The target is the ASCH domain-containing protein from Actinomycetes, shown here as a sequence that may be one domain of it: MDLAPAHQRYWQAYLDQLPAEADDLRNSRVIVEPAGSPAITDHLIDLYLAGTKTAGSGLLADYESAGDPLPRVGDHWVALGASGEPRSILRTESVETHAFRDVPERIAHAEGEGDRTLATWRRLHAEFYAPHLEAWGVEDLEQATVVTEFFALVFGEQGLAE
The binder is a nanobody, and its starting sequence is: QVQLQESGGGSVQAGGSLTLSCAASGYTFELYIMGWFRQAPGKENEGVAAINYDGTPITYADSVKGRFTISRDNAKDTVYLRMNSLKPEDTAIYYCASFFVIRRFGPEPLYWGQGTQVTVSS

This is the structural model for those sequences.
Amino acid sequence: MDLAPAHQRYWQAYLDQLPAEADDLRNSRVIVEPAGSPAITDHLIDLYLAGTKTAGSGLLADYESAGDPLPRVGDHWVALGASGEPRSILRTESVETHAFRDVPERIAHAEGEGDRTLATWRRLHAEFYAPHLEAWGVEDLEQATVVTEFFALVFGEQGLAE
Amino acid sequence: QVQLQESGGGSVQAGGSLTLSCAASGYTFELYIMGWFRQAPGKENEGVAAINYDGTPITYADSVKGRFTISRDNAKDTVYLRMNSLKPEDTAIYYCASFFVIRRFGPEPLYWGQGTQVTVSS
């Protein structure tokens, strides 16, 4: 893996704490990127470190339109702060799909944004998706496939006990 | 229809102050993270400040820390940027924006204002 030196040291520090029998897990996909633009990446990382945000959702049609790989169990993400320094490693623990109308409240709660209610989750996601639906080929949002990944903090600035 | 409309821009001498306002309509403003961005001539768009839905500031660019203050009034659907001790390098078009988080991270801002010019002369 050809990471920048600081990123490699951070990744290696995580690998060094793994038991020897876990070596096969180290072939997982590793993504190194911020949690968003510099304006918000540290805020989102703080949610990950606090355990407040443990899931994220998007539409399957969005992934397909962008040509983005879908999340899969065992993916690792080295989340970078606003200055490009690694601040946490998240591991994808499970992936669920639901029709938009069927997304359960537990997903809204796990996403950790706003008041964490399903009603708010639905309103915000519908508002966000609406201007994109035509370009994504989505005719009925209520039946559109939502992809939700659940992730765990596996390495961080203050460790897993935070 | 979503609309973000900036106001309060203008020309000011170095060391002066301005307060920008951004009035929002057509969406559920109080549930979004809001931010201010700026674009100087010939440069890429730069994040200046961001504020959580509850009015807690999230971040400031290093170049504006201690000089700029972001705030919001959810009853008026308005976000503000108070700019003190202005410098010529603060000259830019300033935009407000709404953020929404999808997947595990936040994409580029979802809604943008039309921008307001700030010019700081020496």

Every structure and every binding effect described here is computed by a model; none has been measured. Residues are numbered sequentially along each chain.

## Trial 1: T28S with Y53Q

What happens when two polar contacts at the rim are rebuilt at once? In the starting design, T28 in CDR1 rests against target R123 and hydrogen-bonds to target E127. Y53 in CDR2 lies against target G114 and hydrogen-bonds to its backbone. The substitutions are T28S and Y53Q.

The pair is predicted to be helpful, and both changes pass into the parent. S28 keeps the bond to E127 and adds one from its own backbone, while Q53 only grazes E113 and G114. Nearby, binder E30 now forms a salt bridge with R123. That new charge pairing may contribute, but the trial cannot say which substitution matters.

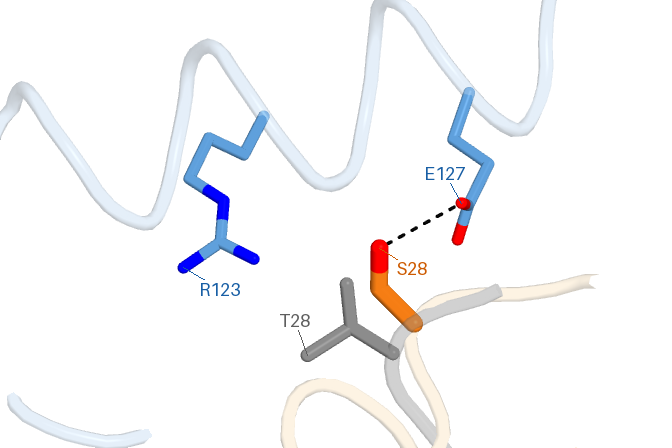
T28S, with the old side chain in gray, the new one in orange, and target residues R123 and E127 in blue. Throughout, dashed lines are the polar contacts of just the one model drawn; some don't hold up in repeat predictions, and the text doesn't count them.

## Trial 2: R104K

Does it matter which positive side chain sits at 104? In the parent, R104 in CDR3 lies along target W77 and F151, forms a salt bridge with target E149, and hydrogen-bonds through its backbone to target Y48. R104K keeps the charge but changes the group that carries it.

Computed binding is essentially unchanged, so the parent stays as it was. K104 is modelled with the same contacts, salt bridge included. The likely reason is that either positive side chain can answer the negative charge of E149.

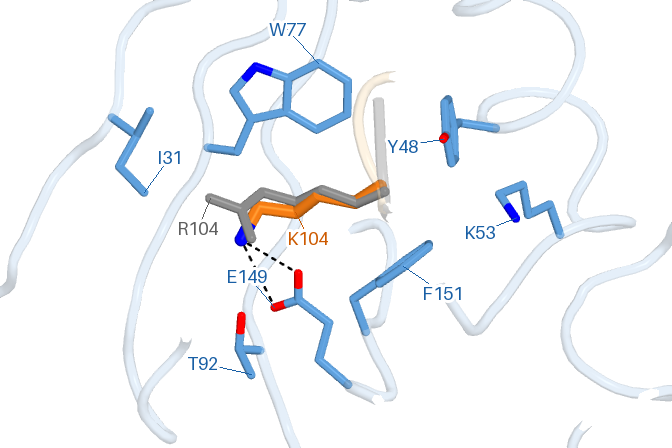
R104K beside target residues W77, E149 and F151.

## Trial 3: R103V

What if the neighboring arginine loses its charge altogether? R103 forms salt bridges with target D62 and D68, lies against target Y63, and shares a backbone-to-backbone hydrogen bond with target S57. R103V puts a short, nonpolar side chain there.

The substitution is strongly disfavored by the calculation, and the parent is kept. The model no longer settles on a reliable placement, so there are no new contacts to read. Valine has no charge to offer two aspartates, which probably explains much of the loss.

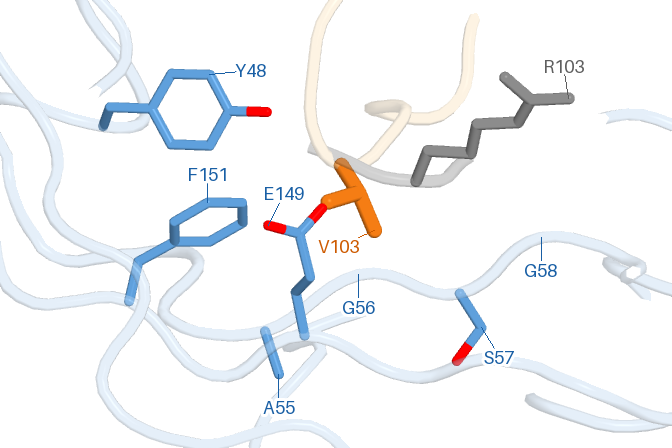
R103V, drawn with target residues S57, G58 and E149.

## Trial 4: R104V

Lysine can stand in for arginine at 104, so can valine? The parent's R104 still has its salt bridge with target E149 and its contacts with W77 and F151. R104V removes the charge and shortens the side chain.

Predicted binding is far weaker, and R104 remains. Again the model gives no dependable placement. Set beside the lysine result, this suggests that a positive charge facing E149 is what the position needs.

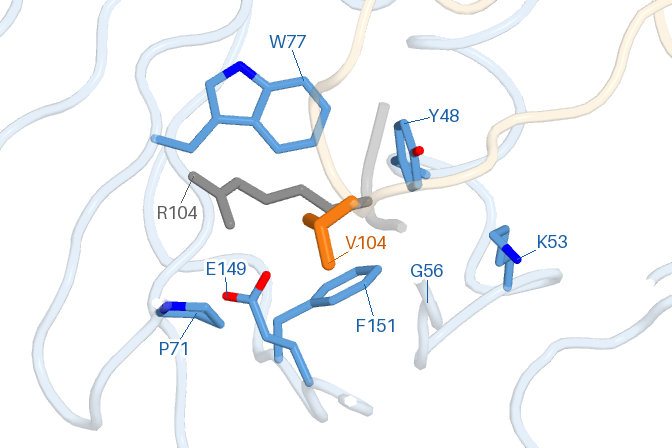
R104V near target residues W77, E149 and F151.

## Trial 5: Y27K with L110F

Can the edges of the interface take a new charge and a larger ring? Y27 in CDR1 makes only slight contact with target E127, and L110 in CDR3 rests on target F128. The substitutions are Y27K and L110F.

Together they are predicted to be severely harmful, so neither is carried forward. No trustworthy placement emerges. Lysine near a glutamate and phenylalanine near a phenylalanine both look reasonable on paper, so the known contacts do not explain the drop or assign the blame.

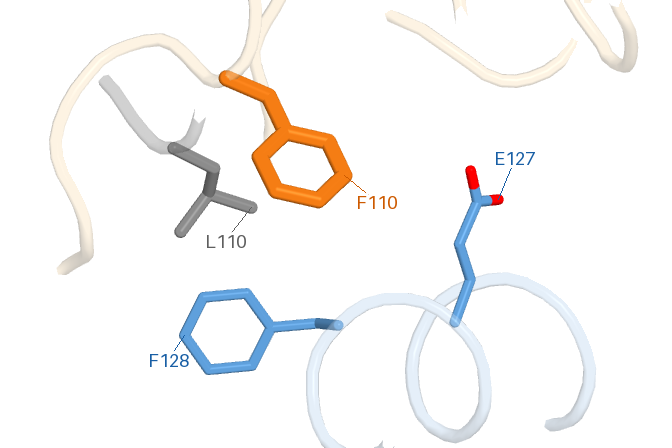
L110F, drawn with target residues E127 and F128.

## Trial 6: R103Y with L110I

Could an aromatic, polar side chain replace R103? The parent's arginine pairs with target D62 and D68 and touches Y63, while L110 covers target F128. The substitutions are R103Y and L110I.

The pair is predicted to bind much more weakly, and the parent is unchanged. Y103 does find a hydrogen bond to Y63, and I110 still covers F128. The salt bridges to the aspartates are gone, however, and their loss is the likelier problem, though two changes were made.

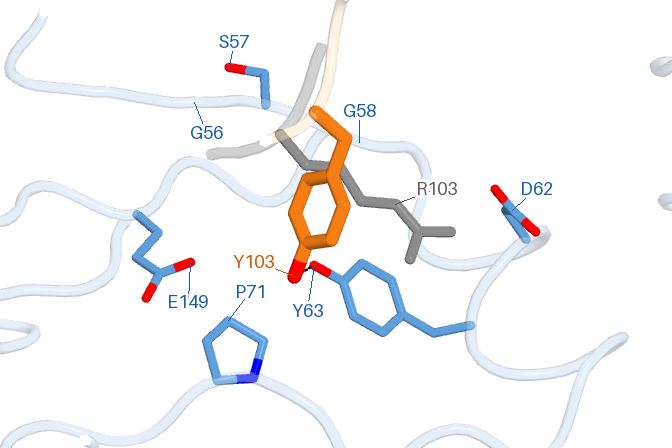
R103Y, with target residues D62, Y63 and S57 among those drawn.

## Trial 7: Q53S with I102L

Is a smaller polar residue at 53 acceptable, alongside a reshaped nonpolar one at 102? Q53 grazes target E113 and G114; I102 in CDR3 rests on target F128. The substitutions are Q53S and I102L.

Computed binding goes down, and the parent keeps both original residues. S53 has only light contact with G114 and D115, while L102 reaches both F128 and Y129. More nonpolar contact at 102 has not brought a better prediction, and the contacts do not show why.

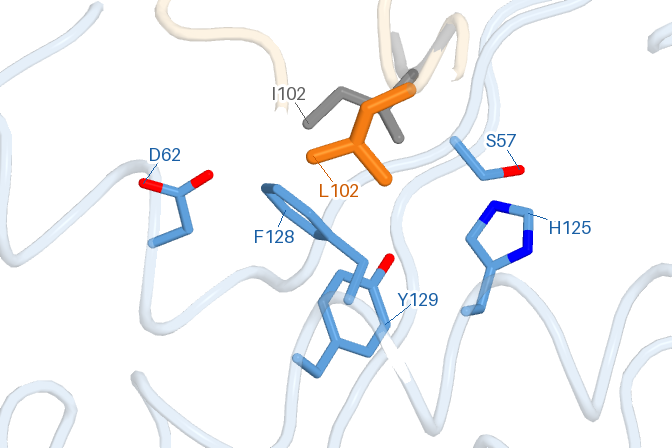
I102L beside target residues F128 and Y129.

## Trial 8: F99V

How much of the ring at 99 is really needed? F99 in CDR3 sits against target I40. F99V leaves a nonpolar side chain, but a much smaller one.

The substitution is predicted to be harmless, with no clear gain, so F99 stays in the parent. V99 still meets I40, and binder E108 picks up a hydrogen bond to the backbone of target S37, while L110 loses F128. An aliphatic neighbor such as I40 probably accepts either nonpolar side chain.

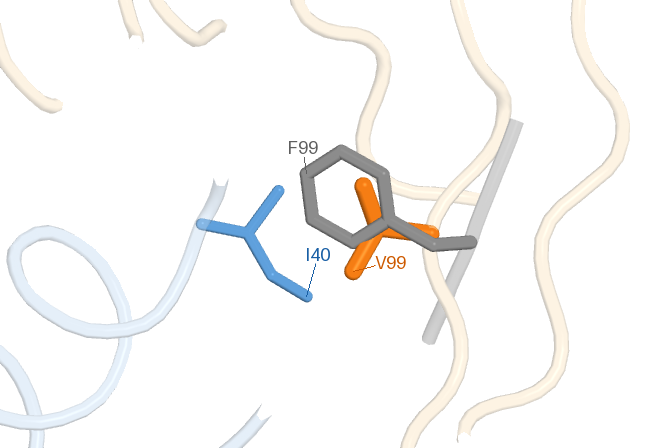
F99V against target residue I40.

## Trial 9: E30D with R104G

What if one acid is shortened while the side chain at 104 disappears? E30 in CDR1 forms a salt bridge with target R123, and R104 pairs with target E149. The substitutions are E30D and R104G.

The calculation disfavors the pair, and the parent stands. D30 keeps its salt bridge, but G104 only brushes A35, G36, Y48 and W77. The whole binder shifts, and I102 takes over the backbone bond to S57 from R103. Glycine cannot pair with E149, a plausible cause, although E30D was not tested alone.

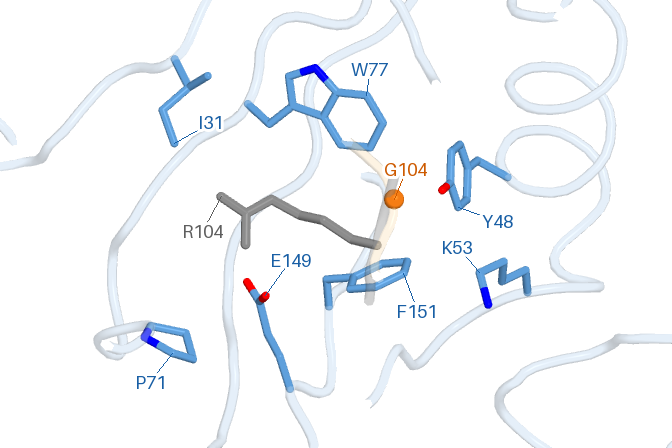
R104G, with target residues Y48, W77 and E149 among those drawn.

## Trial 10: L31A

Does the leucine at 31 earn its size? In the parent, L31 in CDR1 lies against target R123 and L124. L31A trims it to a single methyl group.

Predicted binding is weaker, and the leucine is retained. A31 still touches L124 but no longer reaches R123. The smaller nonpolar surface is the simplest explanation.

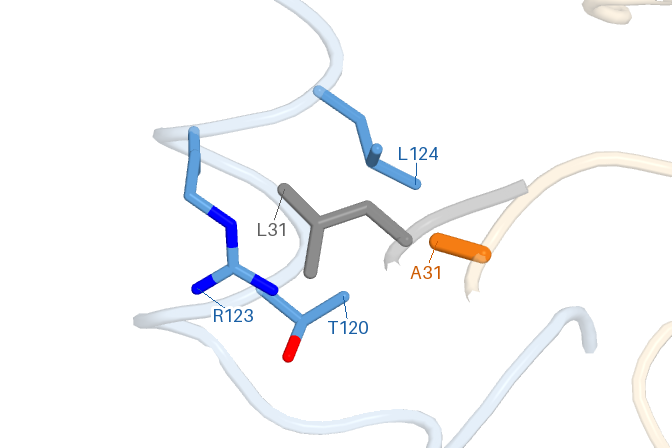
L31A near target residues R123 and L124.

## Trial 11: Y27F with R103Y

Does tyrosine at 103 fare differently with another partner? Y27 has slight contact with target E127, and R103 holds its salt bridges to target D62 and D68. The substitutions are Y27F and R103Y.

Computed binding falls sharply, and the parent is untouched. F27 makes the same light contact as before. Y103 now rests on S57, and I102 takes up a backbone bond there. The missing charge at 103 is again the likely weakness, though this too is a pair.

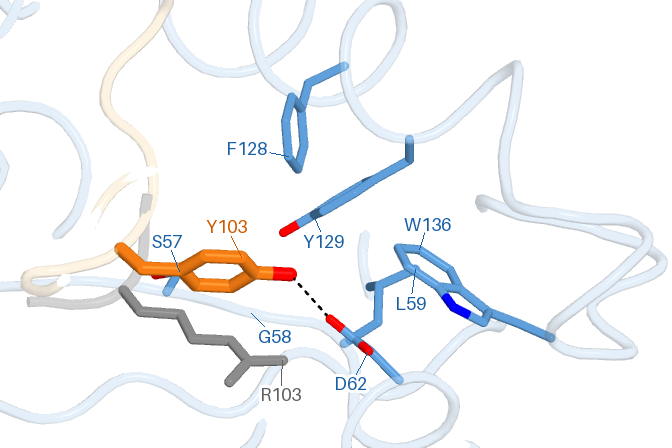
R103Y, with target residues S57, D62 and F128 among those drawn.

## Trial 12: Y27V with Q53R

Would a long, positive side chain at 53 make better use of target E113? The parent's Q53 only grazes E113 and G114, and Y27 lightly meets E127. The substitutions are Y27V and Q53R.

The pair is predicted to bind more weakly, so both original residues remain. R53 does lie more fully against E113 and G114, but V27 has no lasting contact, and S28 loses its backbone bond to E127. The contacts pull in both directions and do not settle the cause.

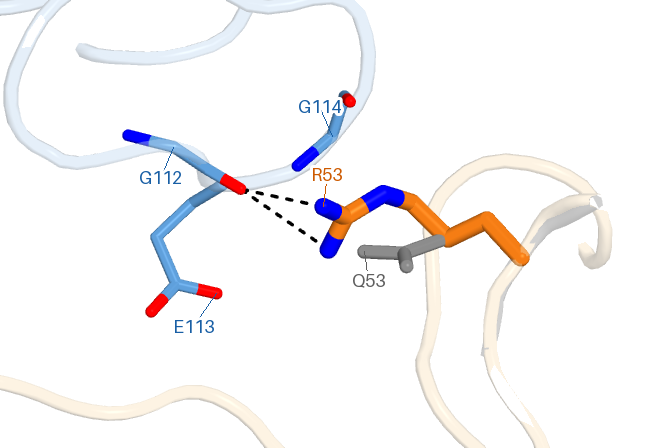
Q53R beside target residues E113 and G114, with the old binder laid onto the new pose.

## Trial 13: I102P

What does proline do in the middle of CDR3? The parent's I102 rests on target F128. I102P keeps a nonpolar side chain in a very different shape.

The substitution is favored by the calculation, and P102 joins the parent. It still covers F128 and gains a backbone-to-backbone hydrogen bond with S57. The binder shifts, bringing Q53 into a hydrogen bond with E113 and T59 into one with D46. These added polar contacts may explain the gain, despite some lost packing by F100 and L110.

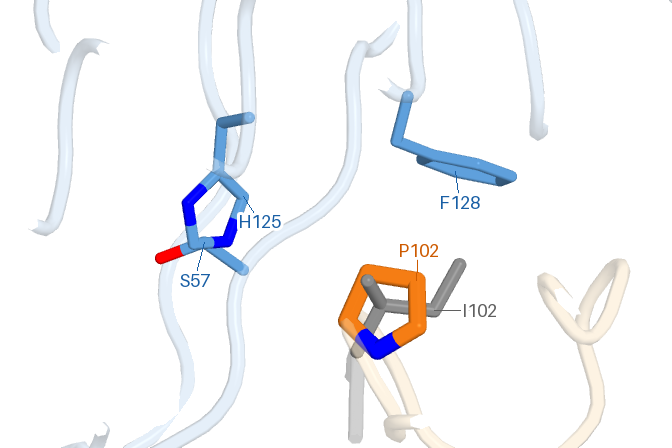
I102P, drawn with target residues S57, H125 and F128.

## Trial 14: P57V

Can a residue that does nothing at the interface be put to work? P57 in CDR2 has no lasting contact with the target. The substitution is P57V.

It is predicted to bind more tightly, and V57 enters the parent. The valine now lies against target H43, D46 and L47, while I33 also reaches H43 and N52 reaches L47. New nonpolar contact with L47 is a likely contributor.

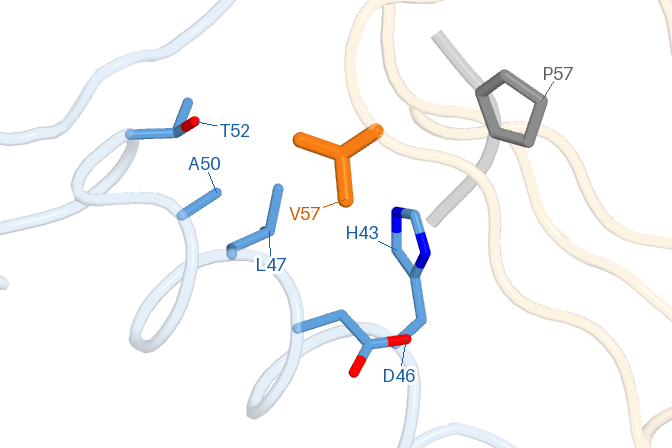
P57V near target residues H43, D46 and L47, with the old binder laid onto the new pose.

## Trial 15: L31E with I33W

Could an acid at 31 exploit target R123, with a large ring at 33? In the parent, L31 touches T120, R123 and L124, and I33 in CDR1 touches H43. The substitutions are L31E and I33W.

The pair is predicted to be very harmful, and the parent is kept. E31 does gain a salt bridge with R123, but it also sits near the like charge of D115. W33 moves onto L47, while V57 loses H43 and D46. The bulk of tryptophan may be displacing its neighbors; the shares of blame stay unknown.

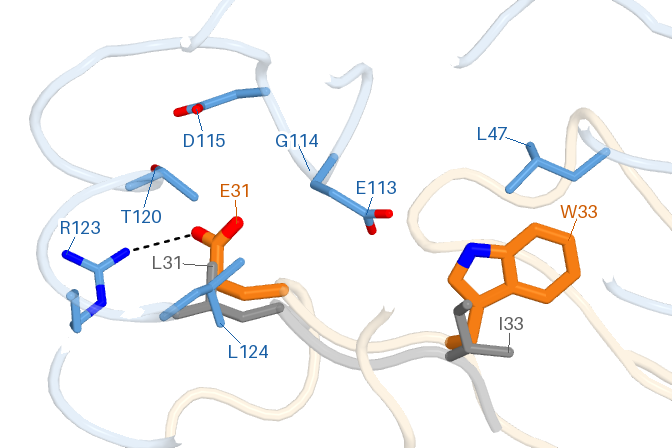
L31E and I33W, with target residues R123, D115 and L47 among those drawn.

## Trial 16: T59N

Is any small polar side chain good enough at 59? T59 in CDR2 lies against target D42, H43 and D46, with hydrogen bonds to H43 and D46. T59N keeps the polarity but changes the shape.

Computed binding drops steeply, and T59 stays. N59 still touches H43 and D46, but neither hydrogen bond appears, and V57 loses H43. The lost bonds are a reasonable cause, though the fall looks larger than they alone would suggest.

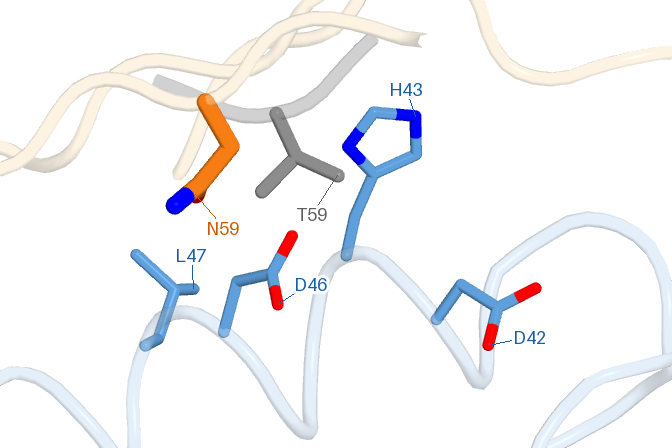
T59N, drawn with target residues D42, H43, D46 and L47.

## Trial 17: F100L with P109L

What if two CDR3 residues both become leucine? F100 meets target E113, L124, H125 and F128, and P109 rests on F128. The substitutions are F100L and P109L.

Predicted binding is stronger, and both leucines are adopted. L100 now touches only L124, and L109 still covers F128. P102 adds a backbone hydrogen bond to target K53. Leucine may suit nonpolar L124 better than a ring spread over polar neighbors, but the pair's gain cannot be divided.

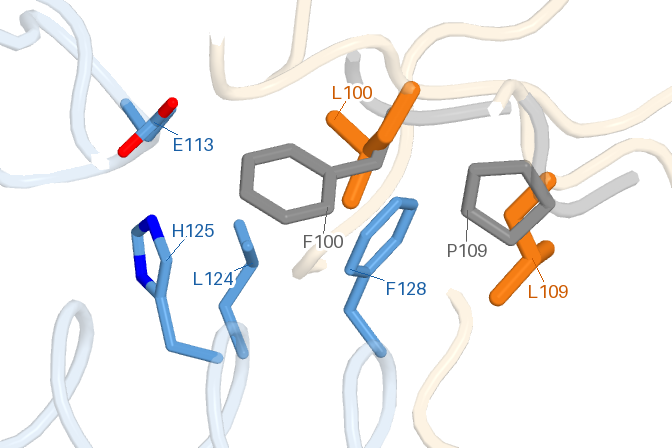
F100L and P109L near target residues E113, L124, H125 and F128.

## The design that results

The overall best is the parent after this trial, carrying T28S, Y53Q, P57V, F100L, I102P and P109L. Its predicted binding is far stronger than that of the starting design: QVQLQESGGGSVQAGGSLTLSCAASGYSFELYIMGWFRQAPGKENEGVAAINQDGTVITYADSVKGRFTISRDNAKDTVYLRMNSLKPEDTAIYYCASFLVPRRFGPELLYWGQGTQVTVSS

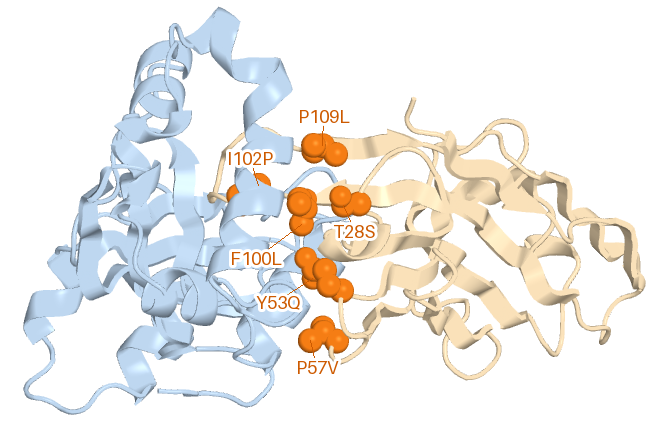
The whole final complex, with the target in pale blue, the binder in pale orange, and the side chains that differ from the start as orange spheres.

## What does this target want from a binder?

The predictions favor positive charge at two neighboring CDR3 positions. R103 faces target D62 and D68; valine alone there is very harmful, and tyrosine fails in two different pairs. At 104, facing E149, arginine and lysine are equivalent, valine is very harmful, and glycine loses within a pair.

They also favor fitted nonpolar contacts. Position 31 wants leucine rather than alanine, and glutamate fares badly there alongside I33W. Valine at 57 suits the patch around H43 and L47. Proline at 102 outperforms isoleucine, while 99 accepts phenylalanine or valine. Leucines at 100 and 109 help as a pair.

Polar positions need precision: threonine at 59 is strongly preferred to asparagine. S28 and Q53 arrive together, so their separate worth is open, as are the effects at 27 and 110, where every substitution tried was part of a losing pair.

What should be avoided? Removing charge opposite the target's acids, trimming L31, and assuming that one extra contact or salt bridge will pay for a disturbed neighborhood.